# Antibody recognition of a helical surface on Cytophagia DnaJ

A single tyrosine stood at the center of this site, flanked by leucines and basic residues on a largely helical surface. It belonged to the molecular chaperone DnaJ from Cytophagia, and the binder was an antibody Fv. All structures and binding effects described here were computed, and none has been tested by experiment.

Target sequence, possibly a single domain: MTWKEYLISKKIDPDRFKSGNNRLFREFDLLFSQVHPDSFTAQKLYLINKIRRLYKLEPEDKKTVEAPAKKPKPKMAPRIKK

Starting antibody: VH: QVQLQHSGGGLEQPGGSLRISCAASGFTFSFPLSSWVRQAPGKGLQWVSTIFDGGELTHYADSVRGRFTVSRDTSKNMVYLQMNSLRVEDTALYYCVKALVAFDFWGQGTLVTVSS VL: DIQMTQSPATLSVSPGETVTLSCRASQSIGNYLAWYRHKAGQAPMILVSGASYRASGAPARFSGSGYGTEFTLTITSLQSEDFAVYYCLQLYGDHDTFGQGTKVEVK

Modelled complex:
């Protein structure tokens, strides 16, 4: 998983972060490459939350197209409730 | 190892101003997130303010918003809390905090007393 | 602001006992919760972060649990330095909020 992909997974806009604080962006890119992503999150939980607030990824691409699928059905289709 | 050294503090009258500060040392990478936490006599811990790096993000508790200003001197690794329009209720021990996973590193605190 | 309610307010126990402290949030905070021990005359000490991860340097007798709105701190085999005030802290919102504290005192 790349640094950019990690940031997107945390709802952080990589381009805004890079532009807004290039020094920290690049430093953390290097630190991220040295540890597992889950360890990076666990060691910087509060800090990552504040970075998200500064450089929040706009959520327009995250539409909920379907209700949670019901487990017994043999074929579950993503759908908005009729 | 991160070390936090407080300076400032003391006695002031209501309506007065005071600046407290905190010097950080011993980090091996950037520590951009700093907070102030206070404890009034006989009371619990209260978060006061947070600043990110050069001030791109600042937050204040409602009880101090408009009266207190958190800032950093990027050249000296210093964090400041400028306290204006002081009230008796601001009397407390003020802790400087460096934050990473939570409020991880704490200074010993500096006492601010506001009384007539 | 997200309100954090701790219980009990005071707990009287003997050294060597196991205790459980509770913390409740007024809304879901996920795992954005930390626990602190605060002894008079000293700075607070972080014990747990992320609801369940023991902080570096915190004794192994401390463990945290919970998610969402309900959280606990368990202290096994209380030591003399554990008679102190314990705080939970939520770090989810823009305004960080401590609980009012639980005092653990010798019986």
């Amino acid at each position: 998983m790349t640094w950019k992909e990690y940031l997107i997974s945390k709802k952080i806009d990589p381009d805004r972060f890079k532009s807004g604080n290039n020094r920290l962006f690049r430093e953390f890119d290097l630190l991220f490459s040295q540890v597992h992503p889950d360890s990076f999150t666990a060691q910087k939980l509060y800090l990552i939350n504040k970075i998200r607030r500064l450089y929040k990824l706009e959520p327009e691409d995250k539409k909920t197209v379907e209700a949670p699928a019901k487990k017994p059905k043999p074929k579950m289709a993503p759908r908005i409730k009729k | 190892q991160v070390q936090l050294q407080h300076s400032g503090g003391g006695l002031e009258q209501p309506g007065g101003s005071l600046r407290i500060s905190c010097a950080a040392s011993g980090f091996t990478f950037s520590f951009p997130l700093s907070s102030w936490v206070r404890q009034a006599p006989g009371k619990g811990l209260q978060w006061v303010s947070t600043i990110f790096d050069g001030g791109e993000l600042t937050h204040y508790a409602d009880s101090v918003r408009g009266r207190f200003t958190v800032s950093r001197d990027t050249s000296k690794n210093m964090v400041y809390l400028q306290m204006n329009s002081l009230r008796v209720e601001d009397t407390a021990l003020y802790y400087c905090v460096k934050a990473l996973v939570a409020f991880d590193f704490w200074g010993q605190g500096t006492l601010v007393t506001v009384s007539s | 602001d997200i309100q954090m309610t701790q219980s009990p307010a005071t707990l009287s126990v003997s050294p060597g006992e196991t205790v459980t402290l509770s913390c409740r949030a007024s809304q879901s905070i996920g795992n954005y919760l930390a626990w602190y021990r605060h002894k008079a005359g000293q700075a607070p000490m972080i014990l747990v972060s992320g609801a369940s991860y023991r902080a570096s340097g915190a004794p192994a007798r401390f463990s945290g649990s919970g998610y969402g709105t309900e959280f606990t701190l368990t202290i096994t085999s209380l030591q003399s330095e554990d008679f102190a005030v314990y705080y939970c802290l939520q770090l989810y919102g823009d305004h960080d909020t401590f609980g009012q504290g639980t005092k653990v005192e010798v019986k």

Residues are numbered sequentially along each chain, without an antibody numbering scheme. The tyrosine, target Y46, initially contacted both CDR3 loops and heavy-chain L33. Heavy-chain CDR1 and CDR2 covered target L24, L47, I51 and L54. Each mutant was made from, and compared with, the best design so far, called the working design.

## 1. Heavy-chain P32D

The P32D mutant was predicted to bind far more weakly. The CDR1 proline had rested against target L24 and L47, and with aspartate no reliable complex emerged. A charge probably suited this hydrophobic patch poorly, and the loop may also have needed proline's rigidity.

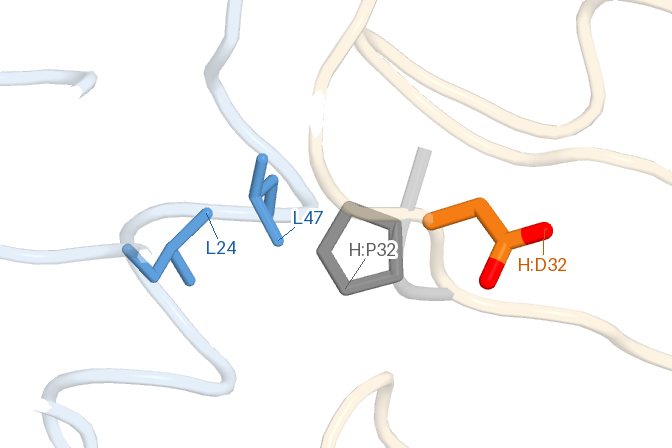
Heavy-chain P32D is overlaid on the earlier pose beside target L24 and L47, with the old side chain gray, the new one orange and target residues blue. Each close-up shows one of several predicted models, with close polar atoms joined by dashes; the text counts only contacts that most of the models share.

## 2. Heavy-chain E56Y

E56Y in CDR2 made predicted binding much weaker. Glutamate had hydrogen-bonded to target N21 and touched L54, whereas tyrosine lay against target K73 in a shifted pose. Heavy-chain S30 and D53 both lost their bonds to target R23, suggesting that the glutamate helped position this polar edge.

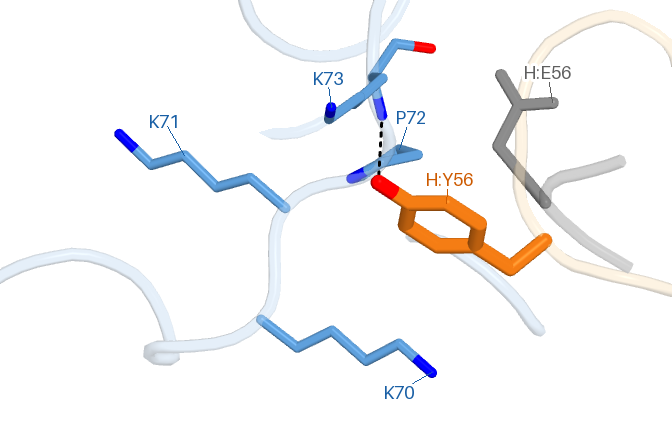
Heavy-chain E56Y is shown near target K70, K71, P72 and K73, with the old binder overlaid on the new pose.

## 3. Heavy-chain L33P, T50V and L100Y

Together, L33P, T50V and L100Y were predicted to weaken binding greatly, and the complex could not be placed with confidence. Heavy-chain L33 had contacted target Y46, L47 and K50, while heavy-chain T50 only grazed Y46. The backbone of heavy-chain L100 had bonded to those of target Y46 and L47. Changing either central leucine could have spoiled the fit.

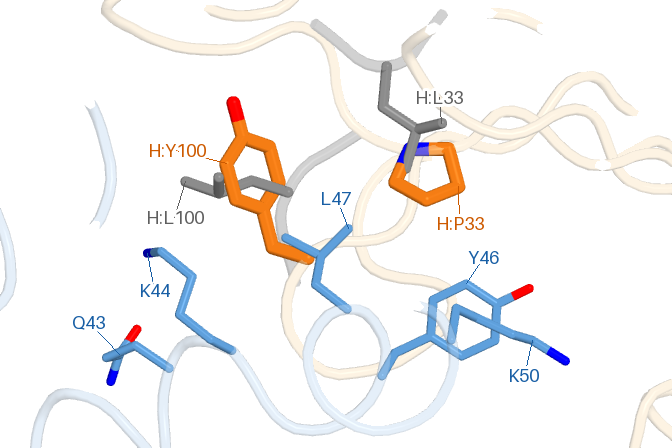
Heavy-chain L100Y and L33P are shown with target Q43, K44, Y46, L47 and K50.

## 4. Heavy-chain F29Y, S30N and F52W

Much weaker binding was predicted for F29Y, S30N and F52W combined. The tryptophan kept phenylalanine's contacts with target L24, L47, I51 and L54. However, the tyrosine scarcely reached target L31, and the asparagine lost serine's hydrogen bonds to target R23 and E27. Heavy-chain E56 also let go of target N21. The periphery had loosened, though no single mutation could be blamed.

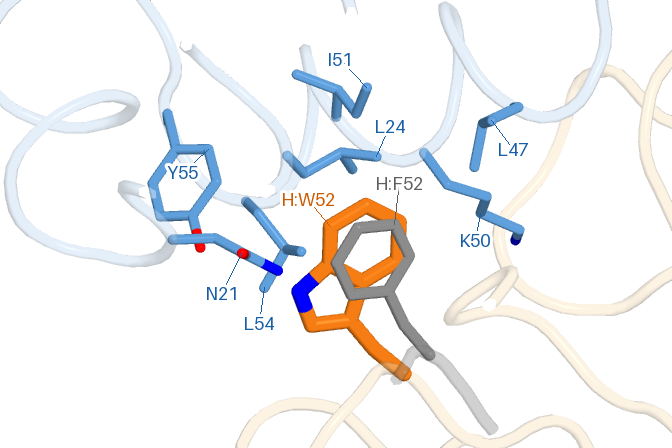
Heavy-chain F52W is shown among target N21, L24, L47, I51 and L54.

## 5. Heavy-chain V101I

V101I left predicted binding essentially unchanged. Like valine, isoleucine touched target Q43 and formed a main-chain hydrogen bond with Y46, so its extra carbon apparently added little to CDR3. The starting antibody remained the working design.

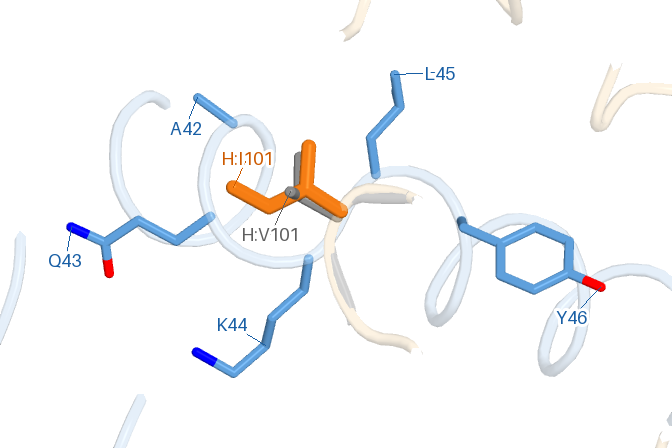
Heavy-chain V101I is shown beside target A42 through Y46.

## 6. Heavy-chain V101Q

With V101Q, the antibody was predicted to bind more tightly. Glutamine retained valine's contacts and added a backbone hydrogen bond to target Q43, while light-chain Y53 came to rest on target A42. The new bond did not involve the side-chain amide, so removing valine's branch near the backbone may have let the loop settle better. This mutant became the working design.

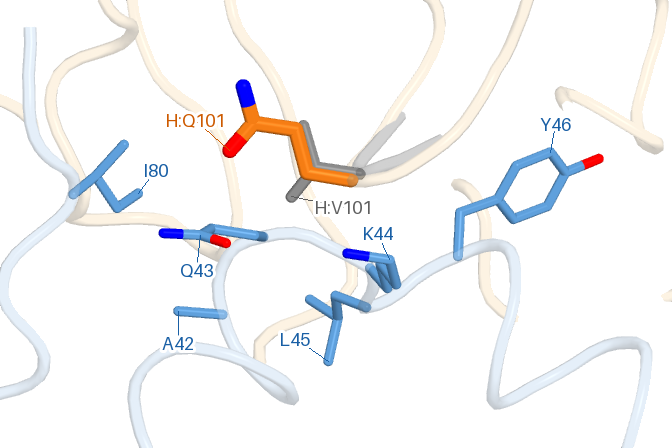
Heavy-chain V101Q is shown with target A42 through Y46 and I80.

## 7. Heavy-chain P32V and L33Y, light-chain N31G

Heavy-chain P32V and L33Y with light-chain N31G were predicted to bind far more weakly and gave no dependable pose. The proline and leucine had jointly covered target L24, Y46, L47 and K50, whereas the asparagine merely brushed target L45. Disturbed heavy-chain packing was therefore the likelier, though unproven, cause.

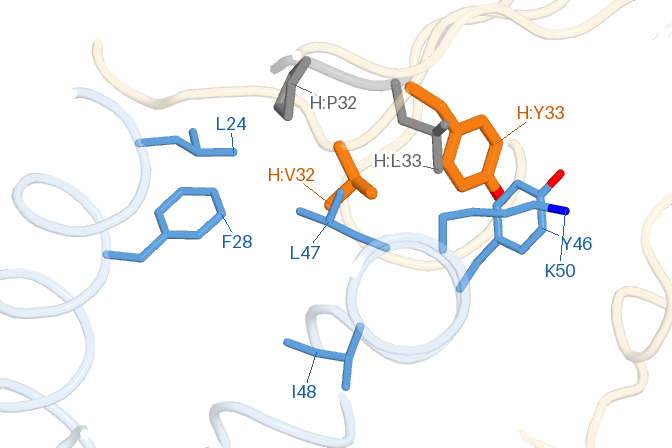
Heavy-chain P32V and L33Y are overlaid on the earlier pose near target L24, F28, Y46, L47 and K50.

## 8. Heavy-chain L33W

L33W alone caused a large drop in predicted binding, leaving no credible complex. Leucine had fitted against target Y46, L47 and K50. Tryptophan is also hydrophobic, so this position seemed to require a particular size and shape as well.

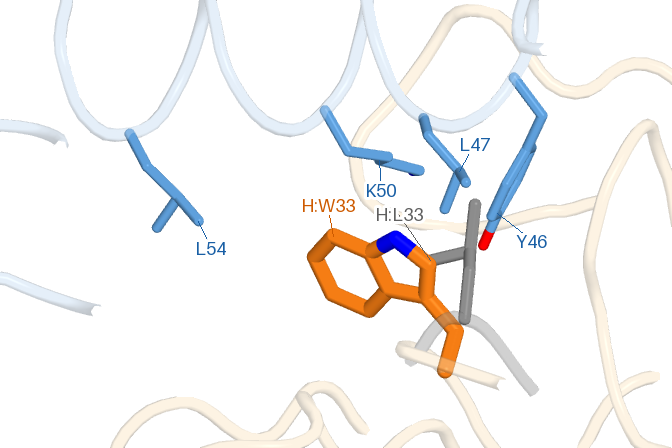
Heavy-chain L33W is shown with target Y46, L47, K50 and L54.

## 9. Light-chain Y32E

The CDR1 mutation Y32E was predicted to weaken binding. Tyrosine had lain against target L45 and N49; glutamate kept the L45 contact and formed salt bridges with target K10 and R52. The pose shifted, however, and heavy-chain F29 and S30 lost contacts with target L31, R23 and E27. The new ion pairs apparently did not repay those losses.

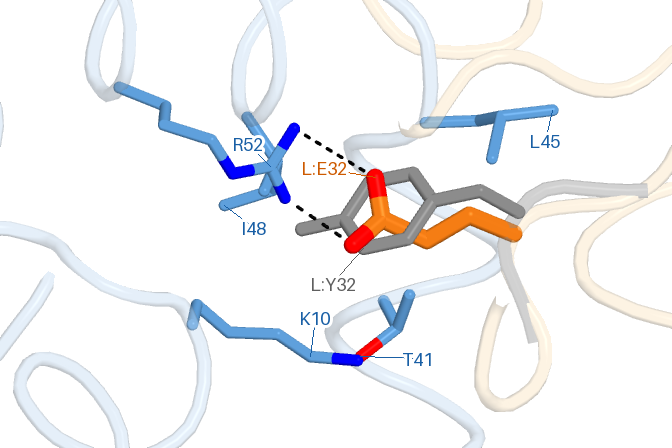
Light-chain Y32E is shown near target K10, L45 and R52, with the old binder overlaid on the new pose.

## 10. Light-chain S56T

Predicted binding stayed about the same with S56T. Neither serine nor threonine made lasting contact with the target from this CDR2 position. Heavy-chain L100 picked up a contact with target K44 without evident benefit, and the mutation was not kept.

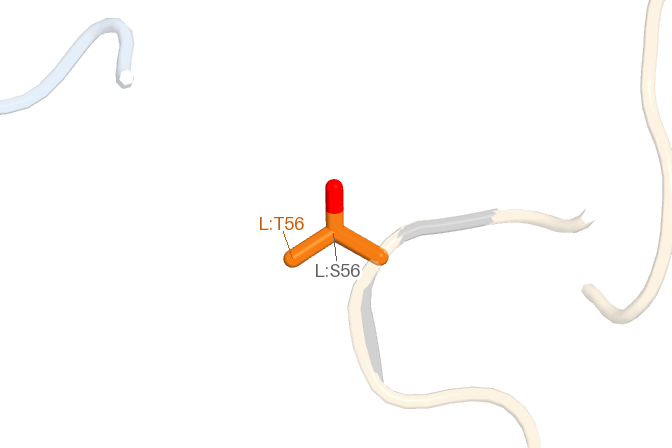
Light-chain S56T is shown with the old binder overlaid on the new pose and no target residue close enough to draw.

## 11. Heavy-chain D53K and A99S, light-chain Y53F

Combining heavy-chain D53K and A99S with light-chain Y53F greatly weakened predicted binding, and the pose became uncertain. The aspartate had paired with target R23 and hydrogen-bonded to N21, while the alanine and tyrosine had touched target Y46 and A42, respectively. Repulsion between lysine and R23 was plausible, but the charge reversal was not tried alone.

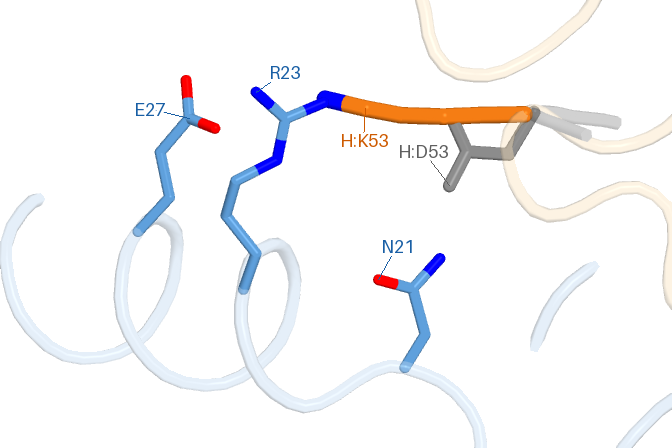
Heavy-chain D53K is shown near target N21, R23 and E27.

## 12. Heavy-chain L33H, F52M and D53N

The mutant carrying L33H, F52M and D53N was predicted to bind much more weakly, with no trustworthy pose. It put a polar ring where leucine had met target Y46 and L47, removed the aromatic cover over target L24, I51 and L54, and neutralized the partner of target R23. Any of these could have contributed.

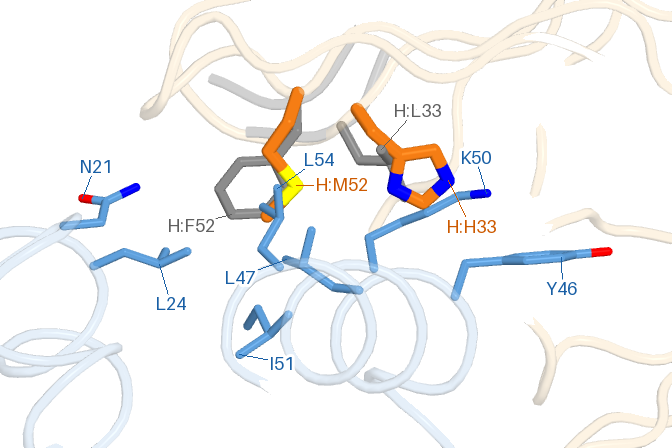
Heavy-chain F52M and L33H are shown with target L24, Y46, L47, K50, I51 and L54.

## 13. Heavy-chain L33Q and T50N, light-chain N31D

Predicted binding fell sharply with heavy-chain L33Q and T50N plus light-chain N31D. In a displaced pose, the two new amides only skimmed target R53, away from their former neighbor Y46. The aspartate gained a salt bridge to target K10, but heavy-chain F52 left target L24 and L47. Again, a peripheral ion pair did not appear to offset lost hydrophobic packing.

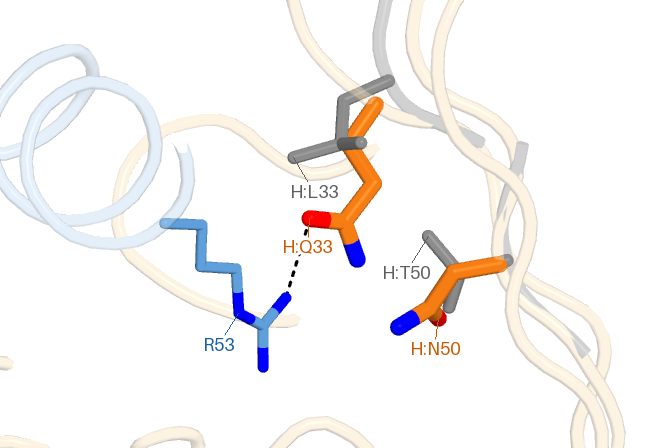
Heavy-chain L33Q and T50N are shown near target R53, with the old binder overlaid on the new pose.

## 14. Heavy-chain F29W, light-chain L91F and Y92F

Tighter binding was predicted for heavy-chain F29W with light-chain L91F and Y92F. Tryptophan extended the contact with target L31 to include F28 and K44. Light-chain F91 added target L45 to its packing on Y46, and both new phenylalanines hydrogen-bonded to target N49 through their backbones. Heavy-chain T50 gained a hydrogen bond to target Y46, although heavy-chain F52 lost touch with target L47.

Broader aromatic coverage probably helped, but the individual contributions were unresolved. All three mutations joined V101Q in the working design.

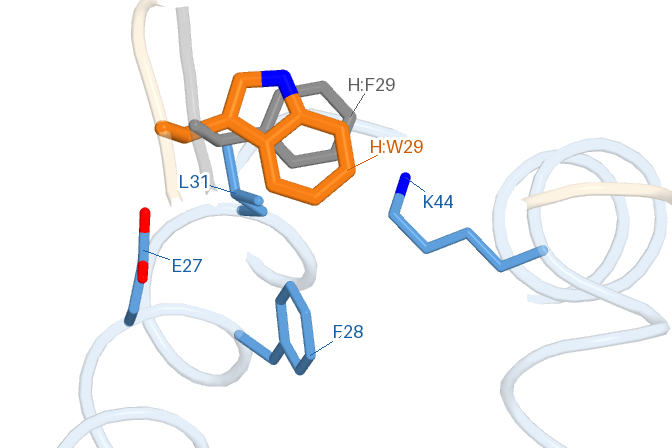
Heavy-chain F29W is shown with target E27, F28, L31 and K44.

## 15. Light-chain D94V

D94V made no appreciable difference to predicted binding. Valine packed against target R53 in place of aspartate's salt bridge, and heavy-chain W29 moved from target F28 and L31 toward R23. The salt bridge seemed dispensable, perhaps because water competes well for peripheral charges. The working design kept aspartate.

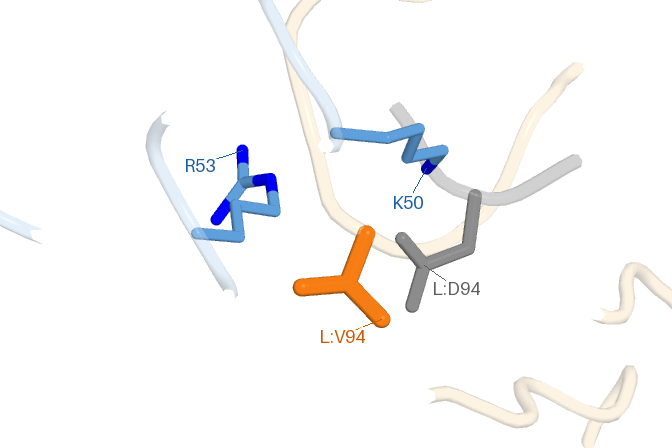
Light-chain D94V is shown beside target K50 and R53.

## 16. Heavy-chain L100N and Q101I, light-chain D96E

Heavy-chain L100N and Q101I with light-chain D96E were predicted to bind more weakly. Asparagine gained a backbone bond to target L45 but lost leucine's packing on L47, and isoleucine lacked glutamine's backbone bonds to target Q43 and Y46. Glutamate kept the hydrogen bond to target Y46 and added a salt bridge to K50. The heavy-chain losses probably outweighed the gains.

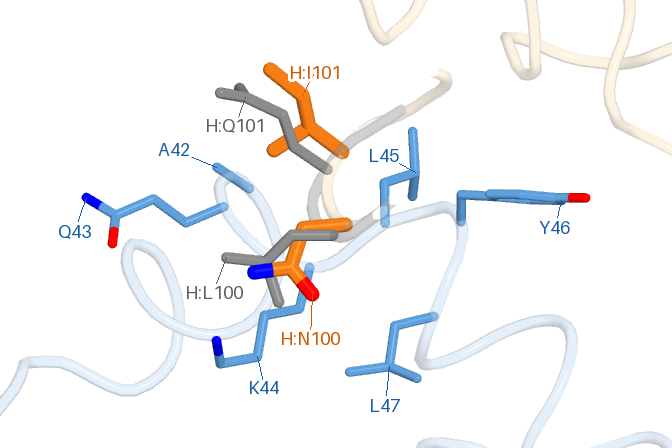
Heavy-chain L100N and Q101I are shown along target A42 through L47.

## 17. Light-chain D96R

D96R was predicted to weaken binding severely, and no convincing complex formed. The CDR3 aspartate had both touched and hydrogen-bonded to target Y46. Arginine probably crowded that tyrosine and brought an unfavorable positive charge close to target K50.

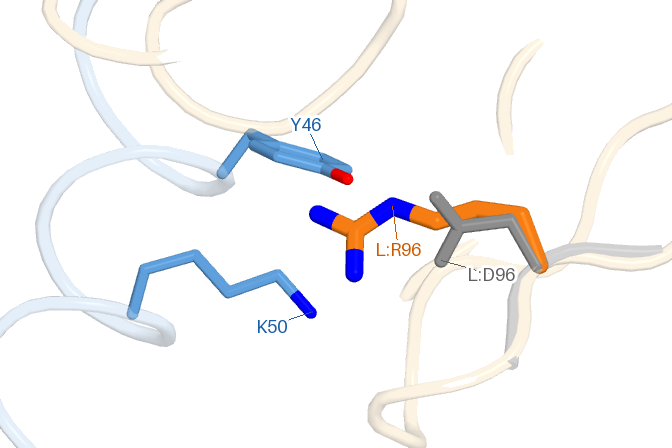
Light-chain D96R is overlaid on the earlier pose beside target Y46 and K50.

## 18. Heavy-chain A102F

Far weaker binding was predicted for A102F. Alanine had hardly touched target Y46, while phenylalanine reached target A42 and Q43 in a shifted pose. Heavy-chain L100 lost its backbone bonds to target Y46 and L47, suggesting that the ring had levered CDR3 out of place.

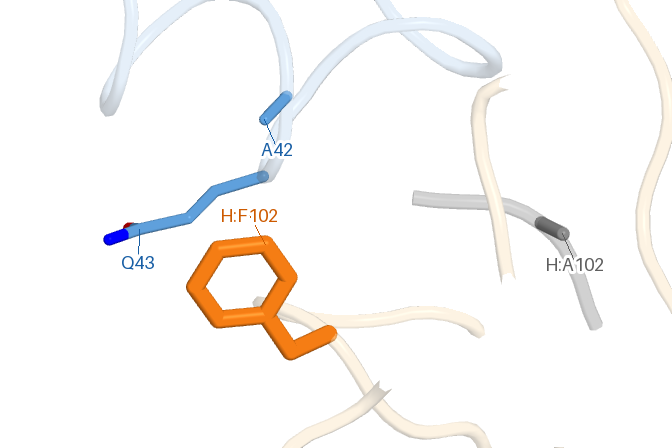
Heavy-chain A102F is shown near target A42 and Q43, with the old binder overlaid on the new pose.

## The resulting antibody

The best design was mutant 14, carrying heavy-chain F29W and V101Q and light-chain L91F and Y92F. It had a confidently modeled interface and was predicted to bind far more tightly than the starting antibody.

Final sequence: VH: QVQLQHSGGGLEQPGGSLRISCAASGFTWSFPLSSWVRQAPGKGLQWVSTIFDGGELTHYADSVRGRFTVSRDTSKNMVYLQMNSLRVEDTALYYCVKALQAFDFWGQGTLVTVSS VL: DIQMTQSPATLSVSPGETVTLSCRASQSIGNYLAWYRHKAGQAPMILVSGASYRASGAPARFSGSGYGTEFTLTITSLQSEDFAVYYCLQFFGDHDTFGQGTKVEVK

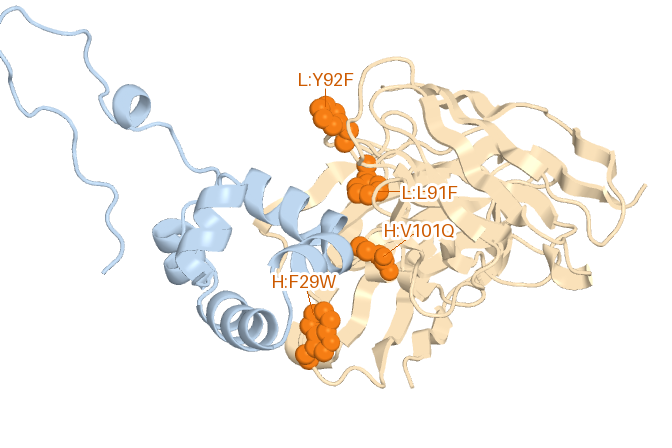
The final complex is shown with the target pale blue, the binder pale orange and side chains that differ from the start as orange spheres.

## What this target wants from a binder

The predictions favored a close fit around target Y46 and L47, with proline at heavy-chain 32, leucines at heavy-chain 33 and 100, and a short acidic residue at light-chain 96. They also favored backbone hydrogen bonds from heavy-chain CDR3 to target Q43, Y46 and L47, with glutamine at 101 and a small residue at 102.

Around this center, the preferred model placed aromatic side chains at heavy-chain 29 and 52 and light-chain 32, 91 and 92, although several were only varied in combination. Heavy-chain S30, D53 and E56 supplied polar partners for target N21, R23 and E27. Light-chain 56 and 94 tolerated the substitutions tried.

The predictions disfavored charge against the leucine patch, bulky rings at heavy-chain 33, 56 or 102, positive charge near target K50, and new salt bridges gained at the cost of the established pose.